Client: The target is a putative quinol monooxygenase from an unclassified Vibrio: MANLTILAKIEAKPGQSEFVKQEVLKLVTPSRQDEGCIEYRLQADNNNDGLFVMFEVWQSSEMLKKHMETEHFQAFVKNTEGKIEPLVVNEMTELA

The starting minibinder is: MAEEESEEERREKEEYVEQLEDFLERAEEALRNGEPLSSVFSESDIVSVLAILMKLMVTFGDQEELRELFERAFRVFREMEQ

The predicted pose of the binder on its target:
Amino acid sequence: MANLTILAKIEAKPGQSEFVKQEVLKLVTPSRQDEGCIEYRLQADNNNDGLFVMFEVWQSSEMLKKHMETEHFQAFVKNTEGKIEPLVVNEMTELA
Amino acid sequence: MAEEESEEERREKEEYVEQLEDFLERAEEALRNGEPLSSVFSESDIVSVLAILMKLMVTFGDQEELRELFERAFRVFREMEQ
């Protein structure tokens, strides 16, 4: 059964970079403990301090759905409301 | 007070909402008919809809008009697990 690979690009609105950074950092540890989470790795862009990328691998779409219902994911949504540019999410196939 | 959204953001939101509602209507019909959603939707379809839901929640989660849509989506997904 193929794992589900997700690349989520999170860009803070002007003036919100540090706040959003702290919120995405808080999301990492509890998300790694979610059922079916294989990878949950946060990247920061070196030239745009408001741009972050979450590299995620999940055992299935069901596990991703459950992640989205967790208190830590819901808290992230609540705490960053109005502070993030439109989220970009790419579904990926692992080639190597 | 929520930040004013751009015309591009509004159009993107409306497109995603339409796609999610279409999925939910089809999923709800399948559930009423006793059809397993795995027989109606591919795994790729499900993943695509979850990506749309994630985009809506993270980008537009502060918008009251979407709250019922999110609740509906998670209710459908929980019923699919049964």

Consultant: Every structure and verdict here comes from prediction, with no affinity measured.

Client: The first step makes E3->H, G61->L and F77->Y in the binder. E3 grazes the target's K13 and G82, G61 grazes its V77 and E81, and F77 rests on its K65. What happens?

Consultant: The trio is predicted to impair binding. The variant has no reliable placement on the target, so contacts cannot explain why. The start remains the best design so far.

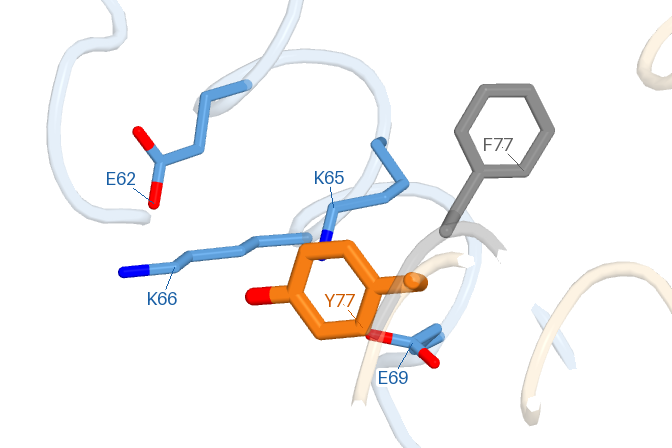
F77->Y on the earlier pose near target E62, K65 and E69, with the old side chain gray, the new orange and target residues blue. Dashes in these pictures mark polar contacts in a single prediction; only those that persist from model to model count as bonds in the text.

Client: What about A51->Y and E81->A? Binder A51 touches target V89 and E91, while binder E81 forms a salt bridge with K65 beside the like-charged E62.

Consultant: These are predicted to impair binding severely, leaving the pose uncertain. Tyrosine may crowd its site, and alanine cannot form the bridge.

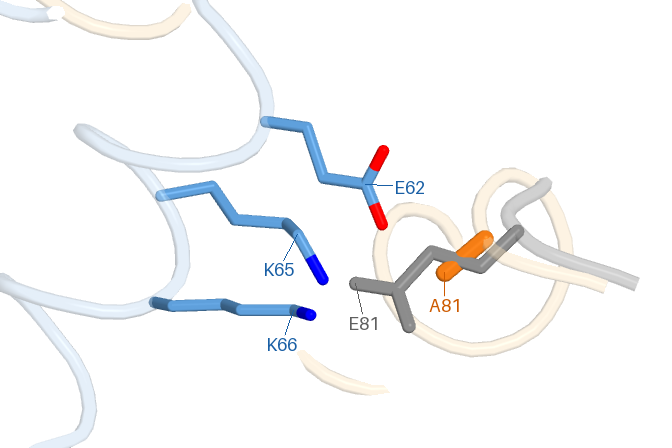
E81->A on the earlier pose near target E62, K65 and K66.

Client: Next come V47->A, A51->K, T59->V and E81->T. Besides the contacts of binder A51 and E81, V47 meets target L4 and E91, and T59 touches P86 and hydrogen-bonds to the L87 backbone.

Consultant: This step is predicted to impair binding greatly, with no dependable pose. Valine lacks threonine's hydroxyl and the acid at 81 goes again, but neither can be singled out.

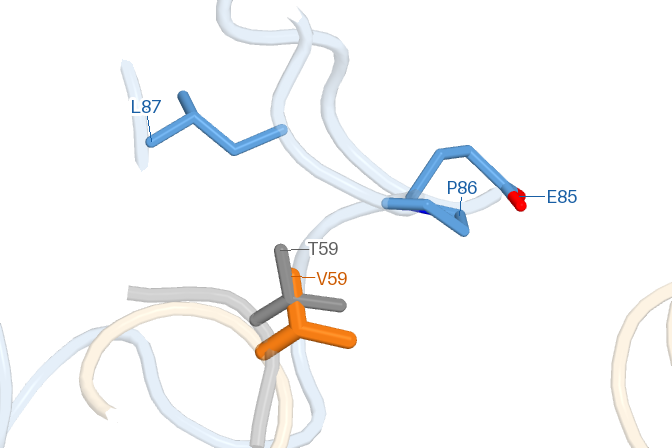
T59->V beside target E85, P86 and L87.

Client: And A51->V, L53->Q and M54->F? A51 faces target V89 and E91, L53 lies against M68, and M54 nestles among L64, M68, L87 and V89.

Consultant: Together they are predicted to impair binding, and the binder finds no clear position. A rigid ring may fit that hydrophobic patch less well than flexible methionine.

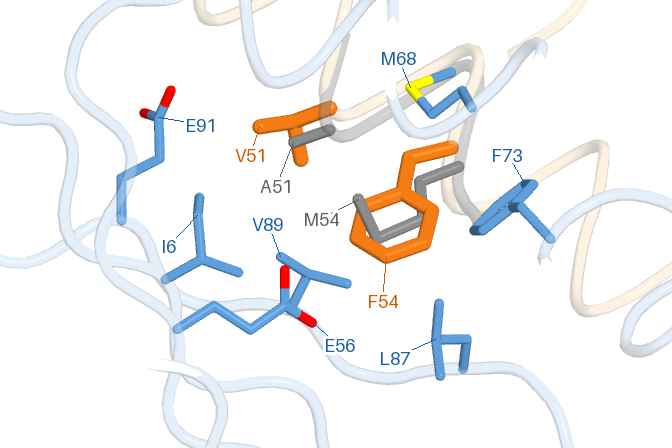
M54->F and A51->V near target M68, L87, V89 and E91.

Client: Suppose M54->E, in that same patch, accompanies T59->N, at the hydrogen bond to target L87?

Consultant: The pair is predicted to impair binding heavily. No trustworthy pose emerges, though burying a charge among nonpolar side chains is probably costly.

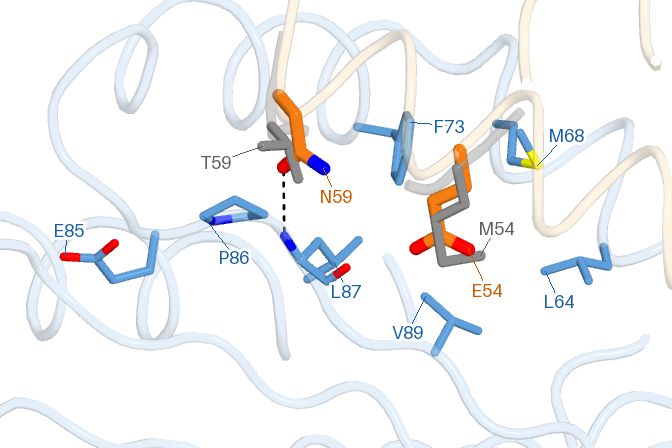
M54->E and T59->N near target L64, M68, P86 and L87.

Client: What if M54->E comes instead with E3->S, in the loop that skims target K13 and G82?

Consultant: That too is predicted to impair binding, by less, and the pose stays unresolved. The shared glutamate is the likely cause, although it never appears alone.

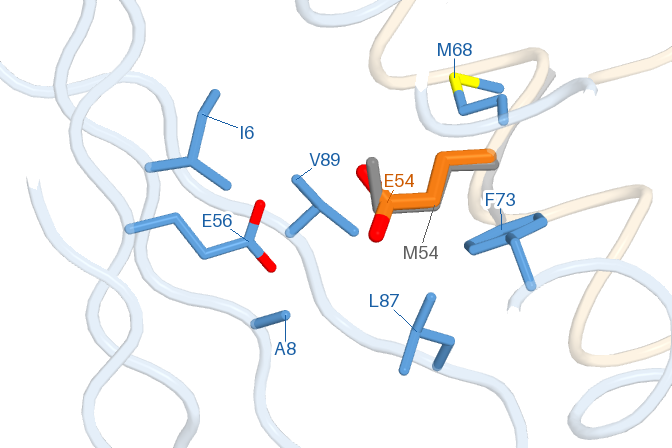
M54->E near target I6, M68, F73, L87 and V89.

Client: Still from the start, consider K55->Q and T59->S. K55 leans on target V89, and T59 contacts P86 and the L87 backbone.

Consultant: This step is predicted to improve binding and becomes the best design so far. Q55 touches L87 and V89 and adds a hydrogen bond to the V89 backbone. S59 keeps threonine's contacts, while binder V58 loses I84. Neutral polar side chains plausibly suit the exposed backbone along this target strand.

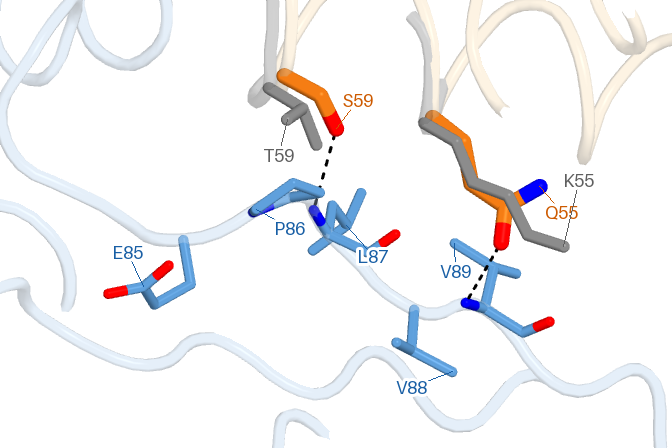
K55->Q and T59->S along target P86, L87, V88 and V89.

Client: On that design, how do E3->W, M54->I, Q55->F and F77->Q fare? E3 now bridges to target K13, M54 sits in the hydrophobic patch, Q55 bonds to V89, and F77 covers K65.

Consultant: They are predicted to impair binding sharply, with no credible pose. Phenylalanine cannot make glutamine's hydrogen bond, and branched isoleucine may fit the patch poorly.

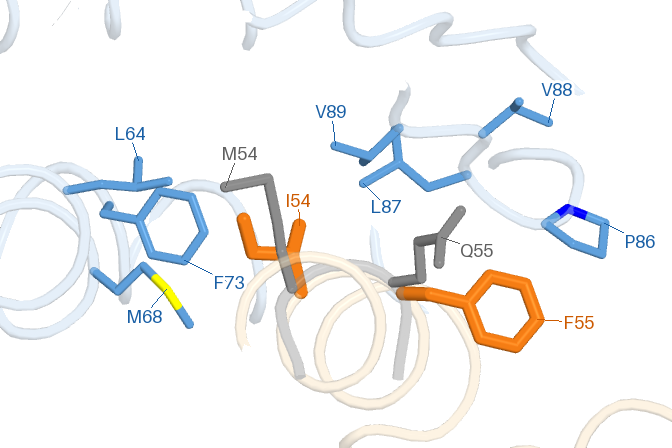
M54->I and Q55->F near target L64, M68, L87 and V89.

Client: Take M57->Y, F60->K and F74->K. M57 touches target F73, F60 has no lasting partner, and F74 spans K65, M68 and E69.

Consultant: The set is predicted to impair binding badly, and placement is uncertain. Trading phenylalanines for lysines might cost both interface packing and the binder's own stability.

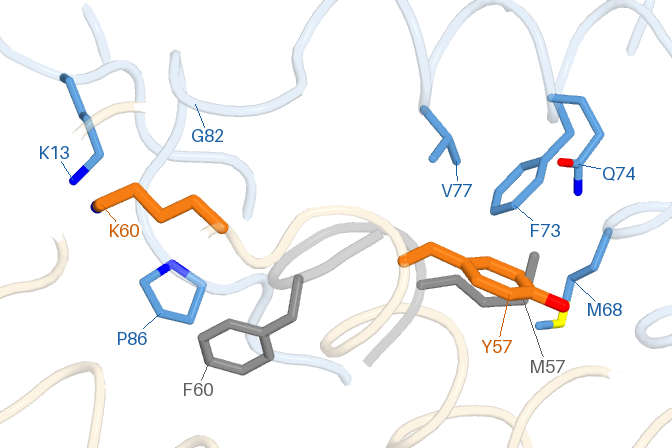
M57->Y and F60->K near target M68, F73 and V77.

Client: What of A51->I and E81->D? A51 still meets target V89 and E91, and binder E81 touches E62 and bridges to K65.

Consultant: These mutations are predicted to improve binding, giving a new best design so far. I51 keeps both neighbors and may fill the space better. D81 retains the bridge and stops pressing on E62, though the charges stay close. V58 regains I84, while L50 loses L64, M54 loses V89 and F74 loses K65. Either mutation could account for the gain.

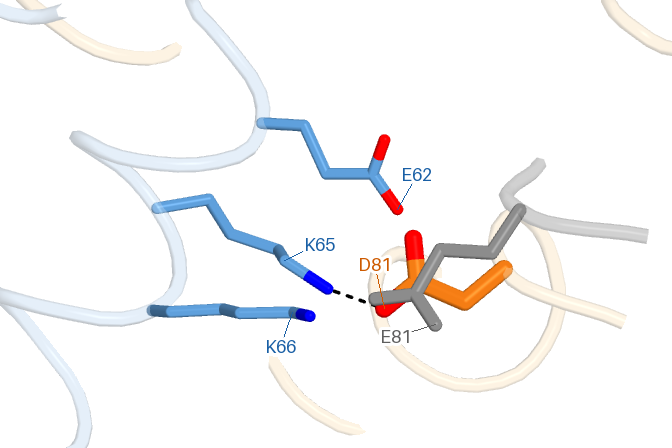
E81->D near target E62, K65 and K66.

Client: Then E4->V, Y16->Q and R78->Y? Of these, only R78 has a steady target partner, forming a salt bridge with E69.

Consultant: The combination is predicted to improve binding and carries forward. None of the new residues holds a contact, the bridge disappears, and F74 loses M68, so the contacts do not explain this result.

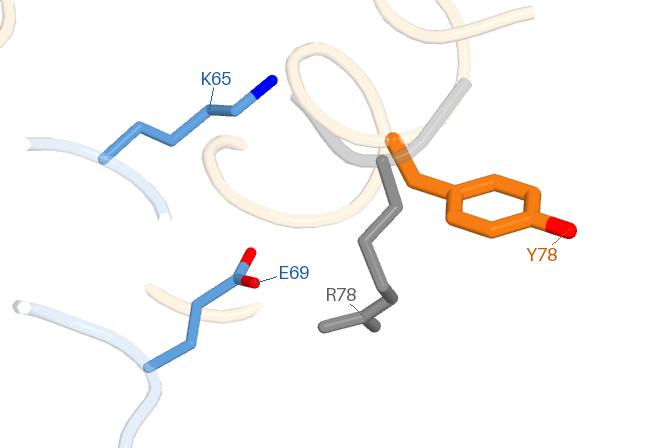
R78->Y near target K65 and E69.

Client: How about L53->Y and Q55->P? L53 rests on target M68, and Q55 touches L87 and bonds to the V89 backbone.

Consultant: They are predicted to impair binding. Y53 keeps M68, and P55 touches L87 and V89 without the hydrogen bond. Binder E43 and I46 gain contact with S61, but V58 loses F76 and I84, and F74 loses E69. Proline may distort the binder's second helix.

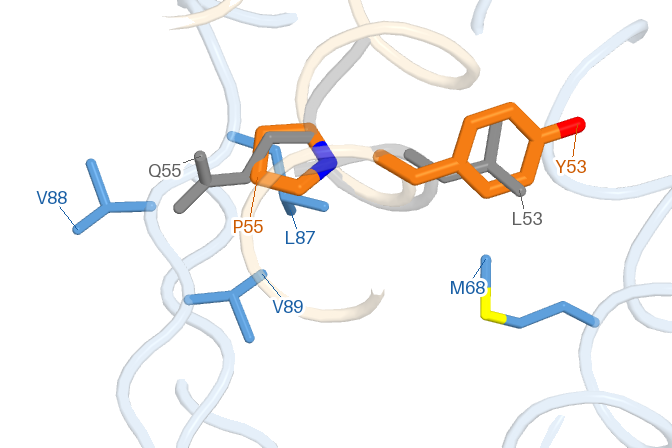
Q55->P and L53->Y near target M68, L87 and V89.

Client: Another step combines L50->F, L53->A, F77->I and D81->S. L50 meets target S61 and K65, L53 meets M68, F77 lies on K65, and D81 bridges to it.

Consultant: This is predicted to impair binding drastically, without a reliable pose. It probably disrupts the packing and charge pairing around K65 and M68 at once.

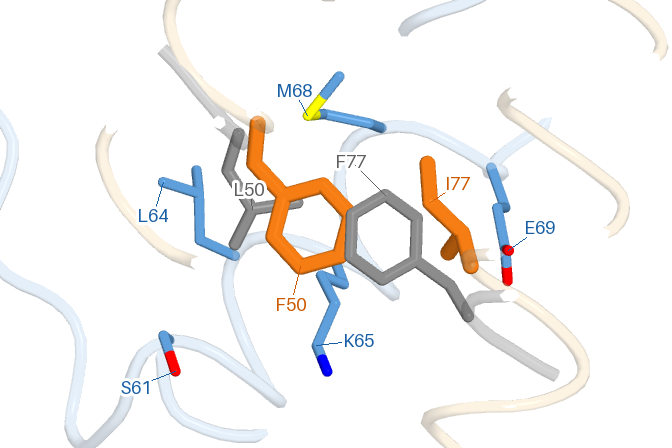
L50->F and F77->I near target S61, L64, K65 and M68.

Client: What about E12->L, V49->Q, Y78->R and E79->A? None of the old residues touches the target consistently.

Consultant: The group is predicted to improve binding and is now the best design so far. L12 reaches target P86, R78 restores the E69 bridge, and Q49 and A79 have no steady partners. Binder E9 gains a bridge to K13, M54 gains I6, and V58 trades I84 for F73. Broader hydrophobic contact and charge pairing may both contribute.

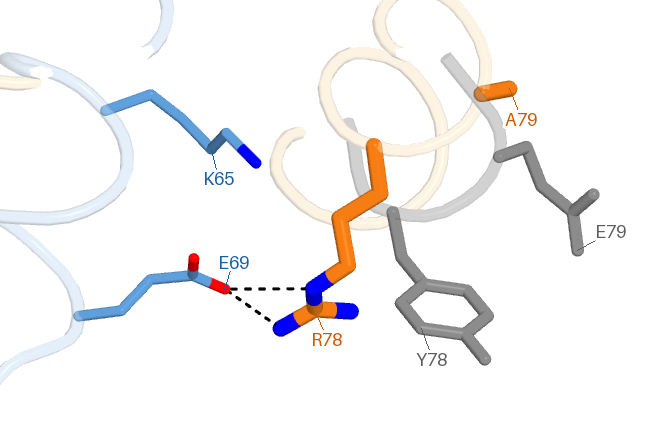
Y78->R and E79->A near target K65 and E69.

Client: And the binder's E3->R and K13->M? E3 now touches target G82, while binder K13 has no stable contact.

Consultant: The pair is predicted to leave binding essentially unchanged and is not kept. Neither new residue engages the target, and M54 loses F73. Both positions seem peripheral.

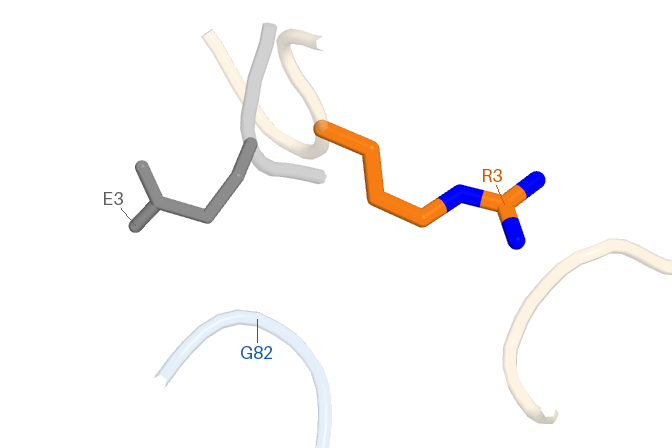
E3->R near target G82.

Client: What if E3->R, by target G82, joins D22->S and S44->R, which lack steady contacts?

Consultant: Predicted binding is about the same, so nothing carries forward. R3 touches G82 this time, and S22 and R44 stay unengaged. Charge at position 3 appears to matter little.

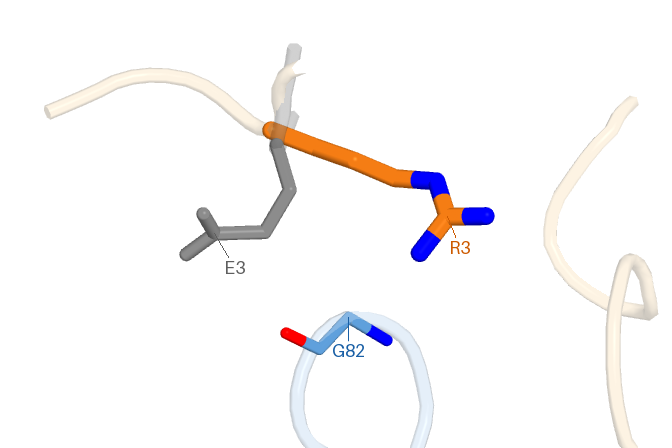
E3->R beside target G82.

Client: Consider E3->D and R78->H, where E3 touches target G82 and R78 bridges to E69.

Consultant: These are predicted to make little difference to binding, and the best design so far stands. D3 keeps G82 but nears the target's acidic E81. H78 touches K65 and hydrogen-bonds to it and E69, perhaps compensating for the bridge.

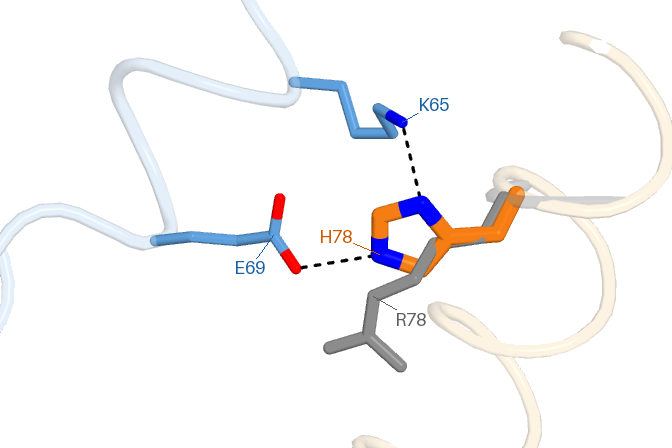
R78->H near target K65 and E69.

Client: How do E3->A, I46->V, F74->Y and F77->P fare? E3 meets target G82, I46 brushes S61, F74 spans K65, M68 and E69, and F77 lies on K65.

Consultant: They are predicted to impair binding. A3 and V46 make only glancing contacts, Y74 keeps just E69, and P77 loses K65. R78 gains E62, but D81's bridge to K65 breaks. Proline may disturb the third helix, loosening its hold on K65.

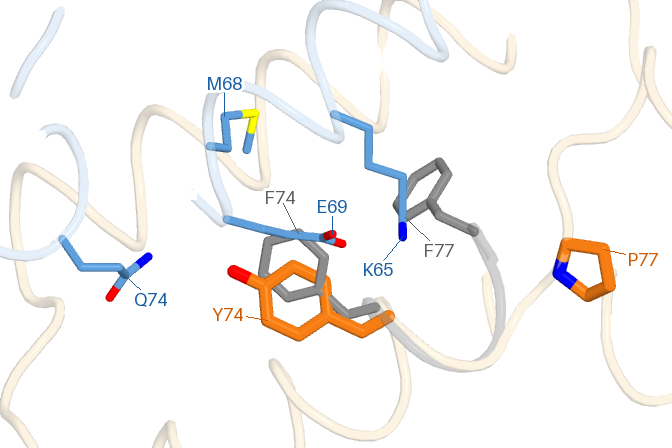
F74->Y and F77->P near target K65, M68 and E69.

Client: Which design comes out best overall?

Consultant: The one from the step introducing L12. It carries E4->V, E12->L, Y16->Q, V49->Q, A51->I, K55->Q, T59->S, E79->A and E81->D, and is predicted to bind far better than the start, with a confidently modelled interface.

Its sequence is: MAEVESEEERRLKEEQVEQLEDFLERAEEALRNGEPLSSVFSESDIVSQLIILMQLMVSFGDQEELRELFERAFRVFRAMDQ

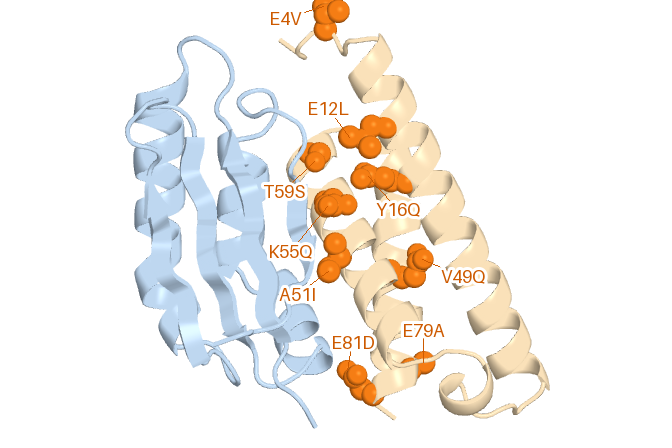
The final complex, with the target pale blue, the binder pale orange and side chains differing from the start as orange spheres.

Client: What does this target want from a binder?

Consultant: The predictions favor a hydrophobic face on the binder's second helix. M54 is central, reaching target I6, L64, M68, F73, L87 and V89, with L50, I51, L53, M57 and V58 around it. Neutral polar Q55 and S59 bond to the backbone of target V89 and L87, and L12 covers P86. On the third helix, they favor phenylalanines at 74 and 77 and an acid at 81, all meeting target K65. Arginine at 78 pairs with target E69 but appears replaceable.

They disfavor replacing M54, especially with a charge, putting proline in these helices, and removing the acid at 81. Since mutations always come in groups, each individual preference remains an inference.